# Fitting a helical minibinder to a TetR family regulator

How can a binder cover a surface where nonpolar patches lie among acids and bases? Burying a nonpolar group is generally favorable, but burying a charge without a partner is costly, and this site puts the two side by side. The target is a TetR family transcriptional regulator C-terminal domain-containing protein from a Solirubrobacterales bacterium.

Target sequence: MSTLLESSGSPGSPTGRETRGDARRKLLLQTTLRLIGEQGIAAVNHRSVAKAADVPLGSTTYWFGSRQEMLTEALREFVNAENATLEFRLDDVAGDELRTSQLVEAFTAHLVSQLGEERWRTVAQYTLMQEAIRDPELELICREWTEAWTGALIPLFGRLGTTDPELESRAFLALLDGLLINQLATPDPNASENFLRPALEAWFSRFDDPDPDRS

The starting binder, 72 residues forming two helices: SDEDLDRLIEAIEMFLPRATIKLAKATKKLEDDAGKGEATEKEVQKVEALGQIVRELEGGLKMELEVKAARQ

A model of the two together, with the target as the first chain:
């Protein structure tokens, strides 16, 4: 939760009181995600989250009845935050004329941005997605997430002229995940040049382009 | 190549100010509406989402500038 919410609860508004409670709950969930990303999922329990968030243990037990609830709500919070970024991430590729070279640059920048100082979020993401393999509540959240991102990319692949924009969007998301997971597990300091951009260039080369800006 | 790295850095340097301006506008609107007791959850989400994007772009830029510096 941003400093803005913690500092701006308005007196006399129902949202002011709700905002303060929401801010504490969000802090605990963000702390949970950070512990997962920095220390692994085994590090997470009510006590470790309370310690890391610098709050009394009663705060975590008040909001979450179990470790599993805390993990499920942390994934939900993560997915909600990521879905809220979709329209803004896609703004940079919006326009009347679509060029594959611009898509390669935008998505390379996106991948690199997931691997910088915020990489703990990306690690937490894949840690929780792996847990979803054996956890139906997490699986449901991952399905909703995949559907939201697939839906957001469908217009892009439709404009590229593919016969199956939904399949292309799903396959592209799998490519992005594979690139991120591979770089996280086997880091290359020159990944953008050696791996990320070439993979995206190869992917987008399948779409109809000679474009004067590319040739 | 150095040209590929420079293009990536230039792309991030183009995206970052755009996101920063959007964040500033969203923050001002949220502050104005909060002052009237009219702040909404959507406005909060927008500020949070844009803030996250700005932090990601800043971190990515820092990382790629370090790669560039190491080549020199």

All structures and changes in binding described here are computed, not measured. Each mutant is built on the best design so far and compared with it, and substitutions always refer to the binder.

## The first helix and its neighbors

What happens when the starting design takes p.Phe15Tyr, p.Lys22Met and p.Arg71Glu?

The mutant ranks far lower and is dropped. Binder Met22 rests against target Phe88 but gives up lysine's salt bridge to target Asp91, while Glu71 turns an attraction to target Glu193 into a meeting of like charges. Binder Tyr15 also loses contact with target Ala106. The broken charge pairs are a plausible cause, though none of the changes is isolated.

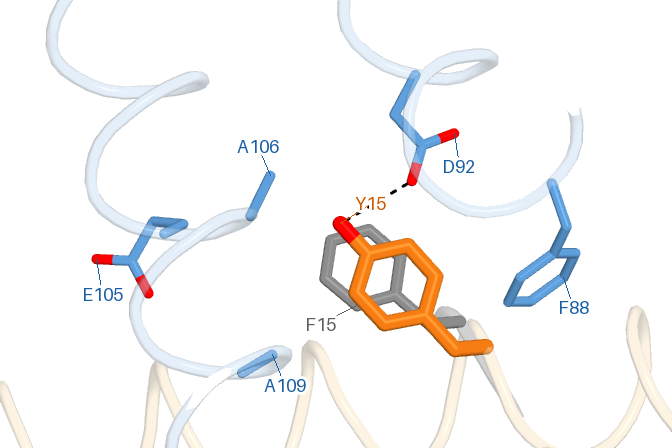
The p.Phe15Tyr substitution, old side chain gray and new orange, with target residues including Asp92, Ala106 and Ala109 in blue. Throughout, dashed lines are the polar contacts of just the one model drawn; the description keeps to bonds found in a majority of the models.

How do p.Ala11Val, p.Thr20Ser, p.Glu31Ala and p.Glu64Met fare together?

They are predicted to weaken binding greatly, and the model cannot place the binder reliably. Of the original residues, only Glu64 has substantial contacts, lying against target Val112 and hydrogen bonding to Ser192. Methionine is a poor replacement for that polar role, which may contribute.

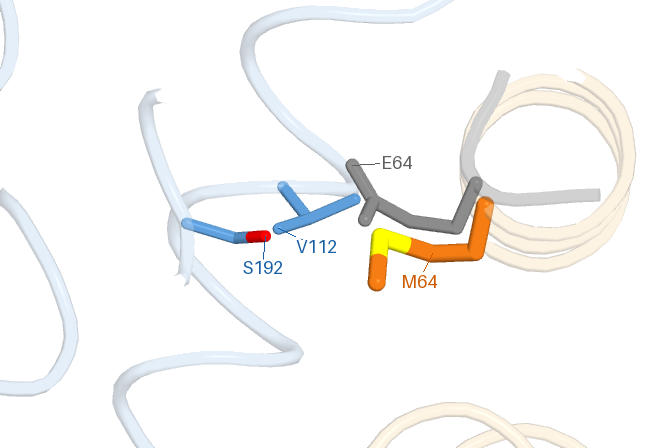
The p.Glu64Met substitution beside target Val112 and Ser192.

What comes of p.Leu8Asp, p.Lys22His and p.Val67Ser?

This mutant is far inferior by the score. Binder Leu8 covers target Thr108 and Ala109, whereas Asp8 bonds with target Ser192 and Arg197 in a shifted arrangement. Binder His22 lacks the salt bridge to target Asp91. The new polar contacts apparently fail to repay these losses.

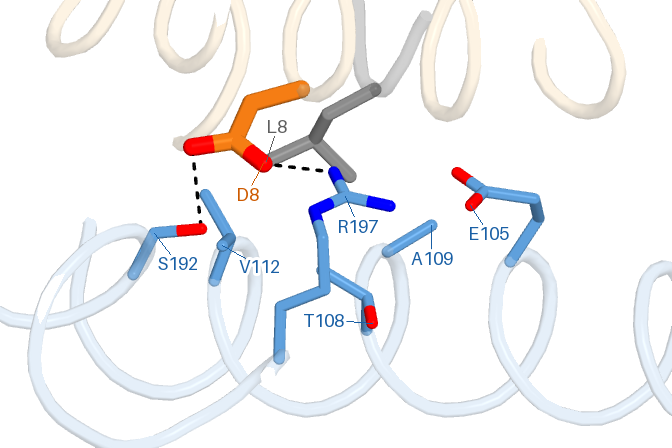
The p.Leu8Asp substitution with target Thr108, Ala109, Ser192 and Arg197.

And if the substitutions are p.Leu8Phe, p.Phe15Gln, p.Ala49Ile and p.Leu57Ile?

By the model, the mutant is much less likely to bind, and its position is uncertain. Glutamine removes the ring that lies over target Ala106 and Ala109, while larger residues at binder positions 8 and 49 may crowd existing contacts. The starting design stays.

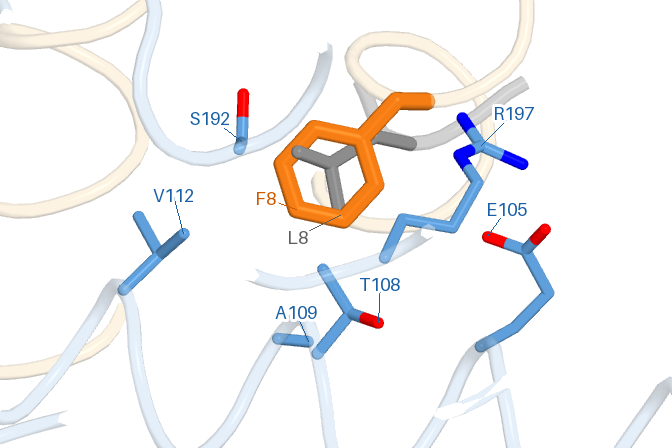
The p.Leu8Phe substitution near target Thr108, Ala109 and Val112.

## The middle of the second helix

Where do p.Arg18Leu, p.Gln52Arg, p.Arg55Gln and p.Glu64Tyr leave the design?

It ranks far lower, with no dependable structure of the complex. Leucine cannot keep binder Arg18's salt bridge to target Asp92. Binder Gln52 hydrogen bonds to target Glu118 but also touches Arg121, so an arginine in its place could meet repulsion.

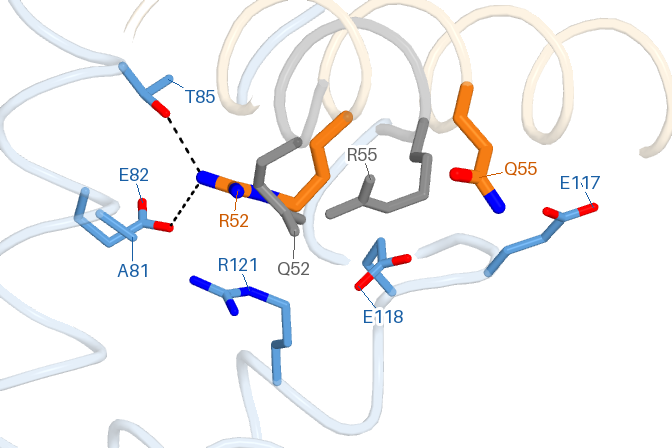
The p.Gln52Arg and p.Arg55Gln substitutions near target Glu117, Glu118 and Arg121.

What is the effect of p.Asp4Leu, p.Lys46Glu, p.Ala49Gly and p.Gln52Leu?

The set is predicted to destabilize the complex severely. Binder Lys46 and Ala49 both lean on target Phe88, and their replacements let go of it. Glycine also tends to loosen a helix. Binder Leu52 stays against target Glu118 and Arg121 without the hydrogen bond, and Leu4 meets target Glu193 and Arg197, but their separate effects are unknown.

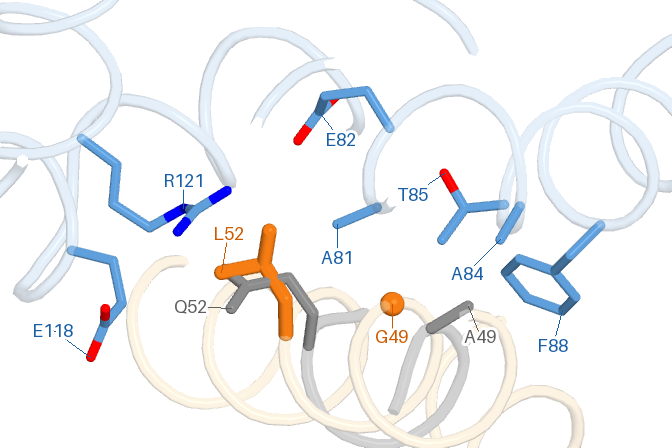
The p.Gln52Leu and p.Ala49Gly substitutions with target Thr85, Phe88 and Arg121.

How does the design respond to p.Asp4Ser, p.Glu56Gln and p.Arg71Asn?

It ranks higher and becomes the best design so far, so all three carry forward. Binder Glu56 pairs with target Arg89 but sits near the acidic Glu82. Neutral Gln56 hydrogen bonds to target Arg89 and Gln114 without that charge conflict. Binder Ser4 gains hydrogen bonding to target Arg197, while Asn71 surrenders the salt bridge to target Glu193. The gains seem to outweigh the loss, though credit belongs to the whole set.

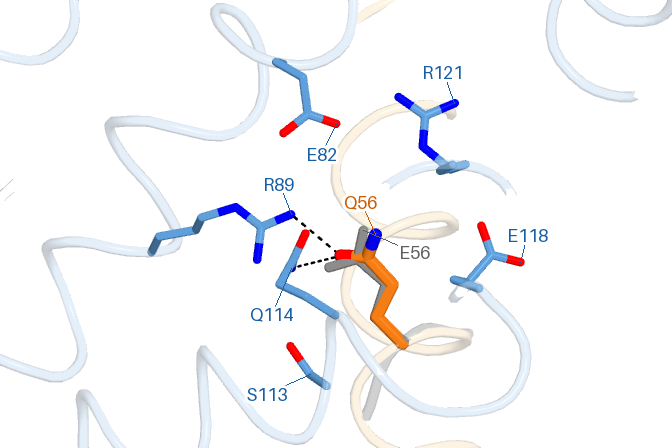
The p.Glu56Gln substitution among target Glu82, Arg89 and Gln114.

What do p.Leu5Tyr, p.Ala11Val, p.Ala49Leu and p.Gln52Arg do to this new design?

Predicted binding becomes much weaker, and no trustworthy placement emerges. Binder Ala49 nestles against target Ala84, Thr85 and Phe88, where leucine may not fit. Binder Gln52, which now hydrogen bonds to target Glu82, is also replaced, so the cause remains open.

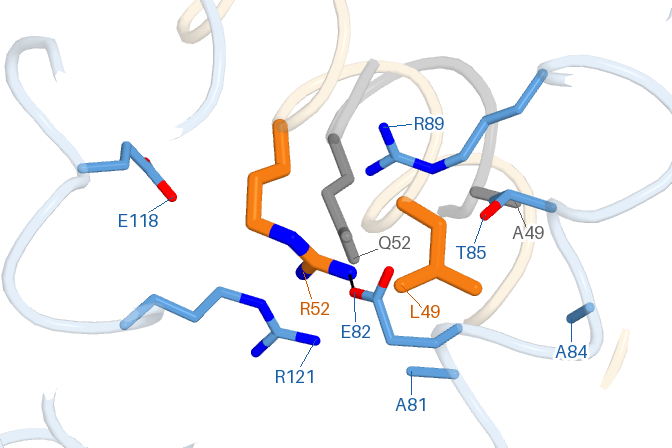
The p.Gln52Arg and p.Ala49Leu substitutions near target Glu82, Ala84 and Thr85.

## Around target Ala109 and Arg121

How does a mutant with p.Leu5Phe, p.Leu8Gly, p.Phe15Leu and p.Arg55Ile compare?

It is inferior by the score and is set aside. Binder Gly8 has no side chain to cover target Thr108 and Ala109, and Leu15 reaches target His110 in place of Ala106 and Ala109. Binder Ile55 touches target Glu118 but loses arginine's salt bridge to it. New contacts, such as binder Phe5 against target Glu193, appear insufficient to compensate.

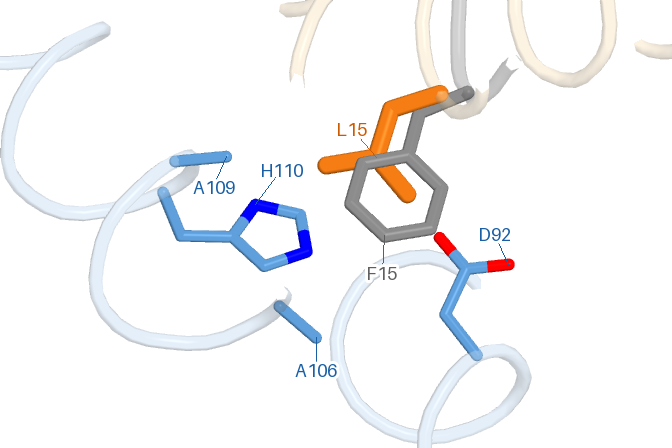
The p.Phe15Leu substitution with target Asp92, Ala106, Ala109 and His110.

What follows from p.Phe15Leu, p.Gln52Arg, p.Ile53Thr and p.Asn71Arg?

The mutant ranks much lower. Binder Leu15 only grazes the surface that phenylalanine covers, and Arg52 brings positive charge close to target Arg121. Binder Thr53 keeps target Phe88 but loses Thr85 and Arg89. Restoring the salt bridge between binder Arg71 and target Glu193 does not rescue the combination.

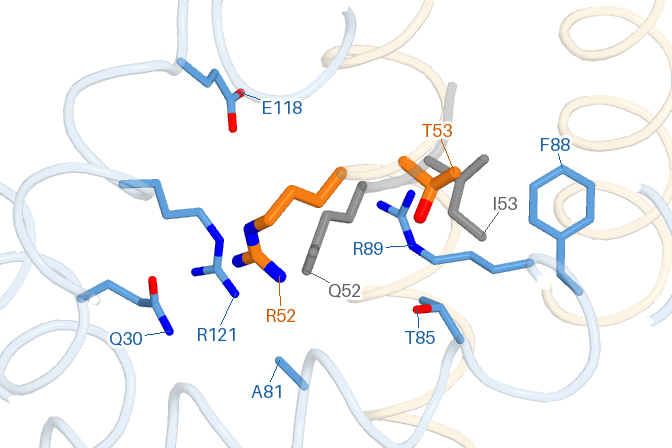
The p.Gln52Arg and p.Ile53Thr substitutions beside target Phe88, Arg89 and Arg121.

What about p.Arg7Ile, p.Ile12Lys and p.Gln45Ala?

The model finds this mutant far less likely to bind and seats it differently. Binder Ile7 lies on target Thr108 and Ala109, whereas Arg7 pairs with target Glu105. Binder Lys12 loses isoleucine's hold on target Ala109, suggesting that a charge suits this nonpolar spot poorly.

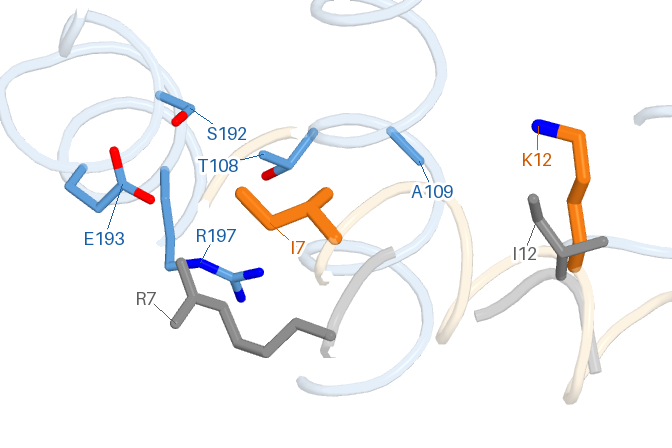
The p.Arg7Ile and p.Ile12Lys substitutions near target Thr108 and Ala109, with the old binder laid onto the new pose.

How does the model judge p.Pro17Ser, p.Glu38Lys, p.Gln52Leu and p.Leu57Tyr?

They are predicted to strengthen binding, and all four enter the best design so far. Binder Leu57 merely brushes target Ser113, but the longer Tyr57 settles against both Ala109 and Ser113 of the target. Binder Leu52 trades a hydrogen bond to target Glu82 for contact with Arg121. Fuller packing may explain the gain, even though binder Arg7 loses its salt bridge to target Glu105. Binder Ser17 and Lys38 make no lasting target contacts, but removing a proline could steady the first helix.

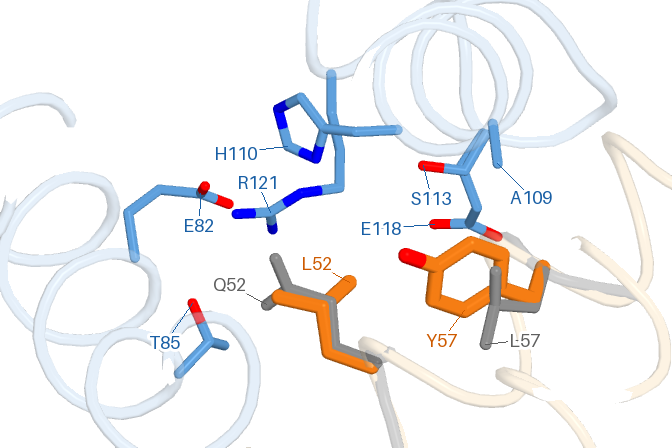
The p.Gln52Leu and p.Leu57Tyr substitutions with target Ala109, Ser113 and Arg121.

## The connecting loop and the second helix

What results from p.Thr40Phe, p.Arg55Thr and p.Gln56Tyr?

The mutant is far inferior by the score, and its binding geometry is unresolved. Threonine cannot reproduce binder Arg55's salt bridge to target Glu118, and tyrosine may be too bulky for glutamine's place by target Arg89 and Gln114. Binder Thr40, in the loop, has no regular target contact to lose.

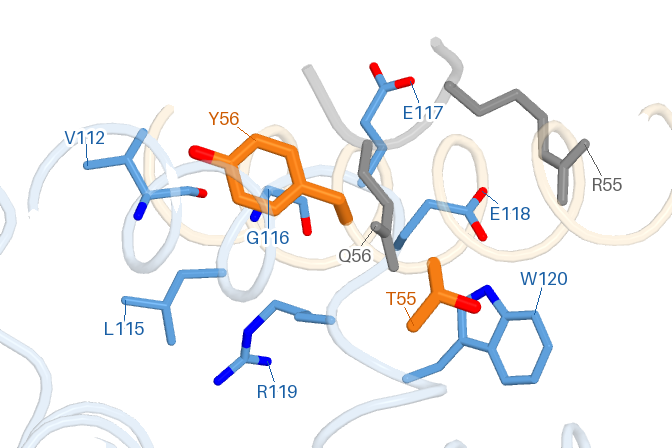
The p.Gln56Tyr and p.Arg55Thr substitutions near target Glu117 and Glu118, with the mutant laid onto the earlier design's pose.

Where does a mutant carrying p.Arg7Lys, p.Ala39Tyr, p.Ala49Met and p.Tyr57Met stand?

It ranks far lower. Binder Met49, despite its length, loses target Phe88, and Met57 keeps target Ser113 but not Ala109. Binder position 39 moves from target Pro14 to Ser13, and the unchanged binder Lys22 loses its salt bridge to target Asp91. Any of these could contribute.

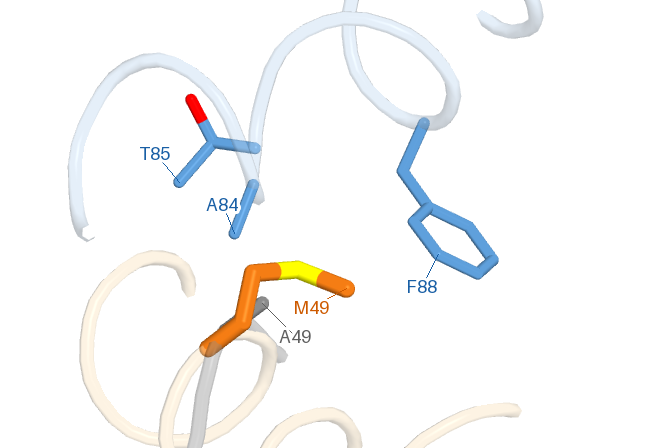
The p.Ala49Met substitution beside target Ala84, Thr85 and Phe88.

What happens with p.Leu5Phe, p.Lys46Phe, p.Gln56Val and p.Tyr57Gln?

A large destabilization of the complex is predicted, and the mutant is not kept. Without a reliable structure, only the old contacts offer clues: valine's side chain cannot hydrogen bond to target Arg89 or Gln114, and glutamine lacks the ring that covers target Ala109 and Ser113.

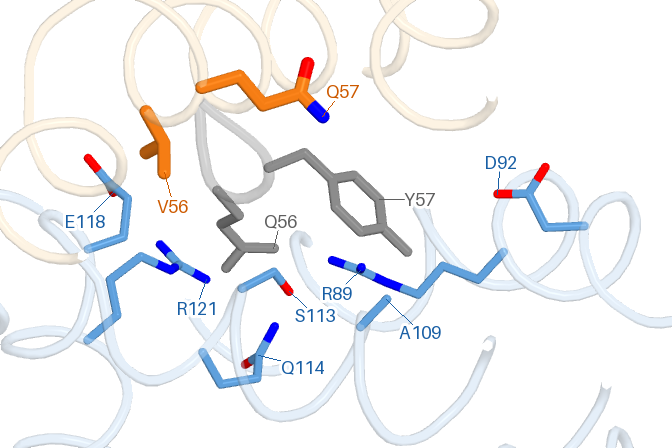
The p.Gln56Val and p.Tyr57Gln substitutions near target Arg89, Ser113 and Gln114, with the mutant laid onto the earlier design's pose.

## The whole interface

The best design overall combines p.Asp4Ser, p.Glu56Gln and p.Arg71Asn with p.Pro17Ser, p.Glu38Lys, p.Gln52Leu and p.Leu57Tyr. It ranks far higher than the start, and its interface is predicted with confidence.

Its sequence: SDESLDRLIEAIEMFLSRATIKLAKATKKLEDDAGKGKATEKEVQKVEALGLIVRQYEGGLKMELEVKAANQ

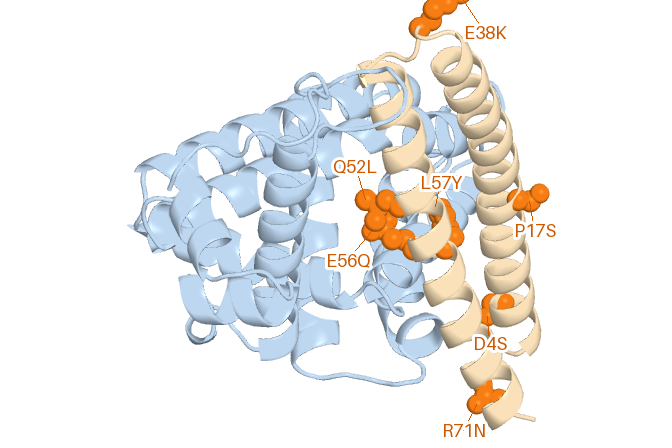
The final complex, target pale blue and binder pale orange, with side chains that differ from the start as orange spheres.

What does this target want from a binder?

Because substitutions come in groups, each preference is an inference. The predictions favor a largely nonpolar center, with binder Leu8, Ile12, Phe15 and Tyr57 around target Ala109, and binder Lys46, Ala49, Leu50 and Ile53 against target Phe88. Alanine appears to suit position 49, since every mutant with a larger or smaller residue there ranks far lower.

Around that center, they favor binder Arg18, Lys22 and Arg55 facing target Asp92, Asp91 and Glu118 respectively, along with hydrogen bonds from binder Ser4, Gln56 and Glu64. The salt bridge at binder position 71 seems dispensable. Leucine at binder position 52 appears in both a higher and a lower ranking mutant, so its own value is uncertain.

The predictions disfavor combinations that put arginine at binder position 52, charge at 8 or 12, or valine or tyrosine at 56, as well as those that strip the aromatic rings from 15 or 57.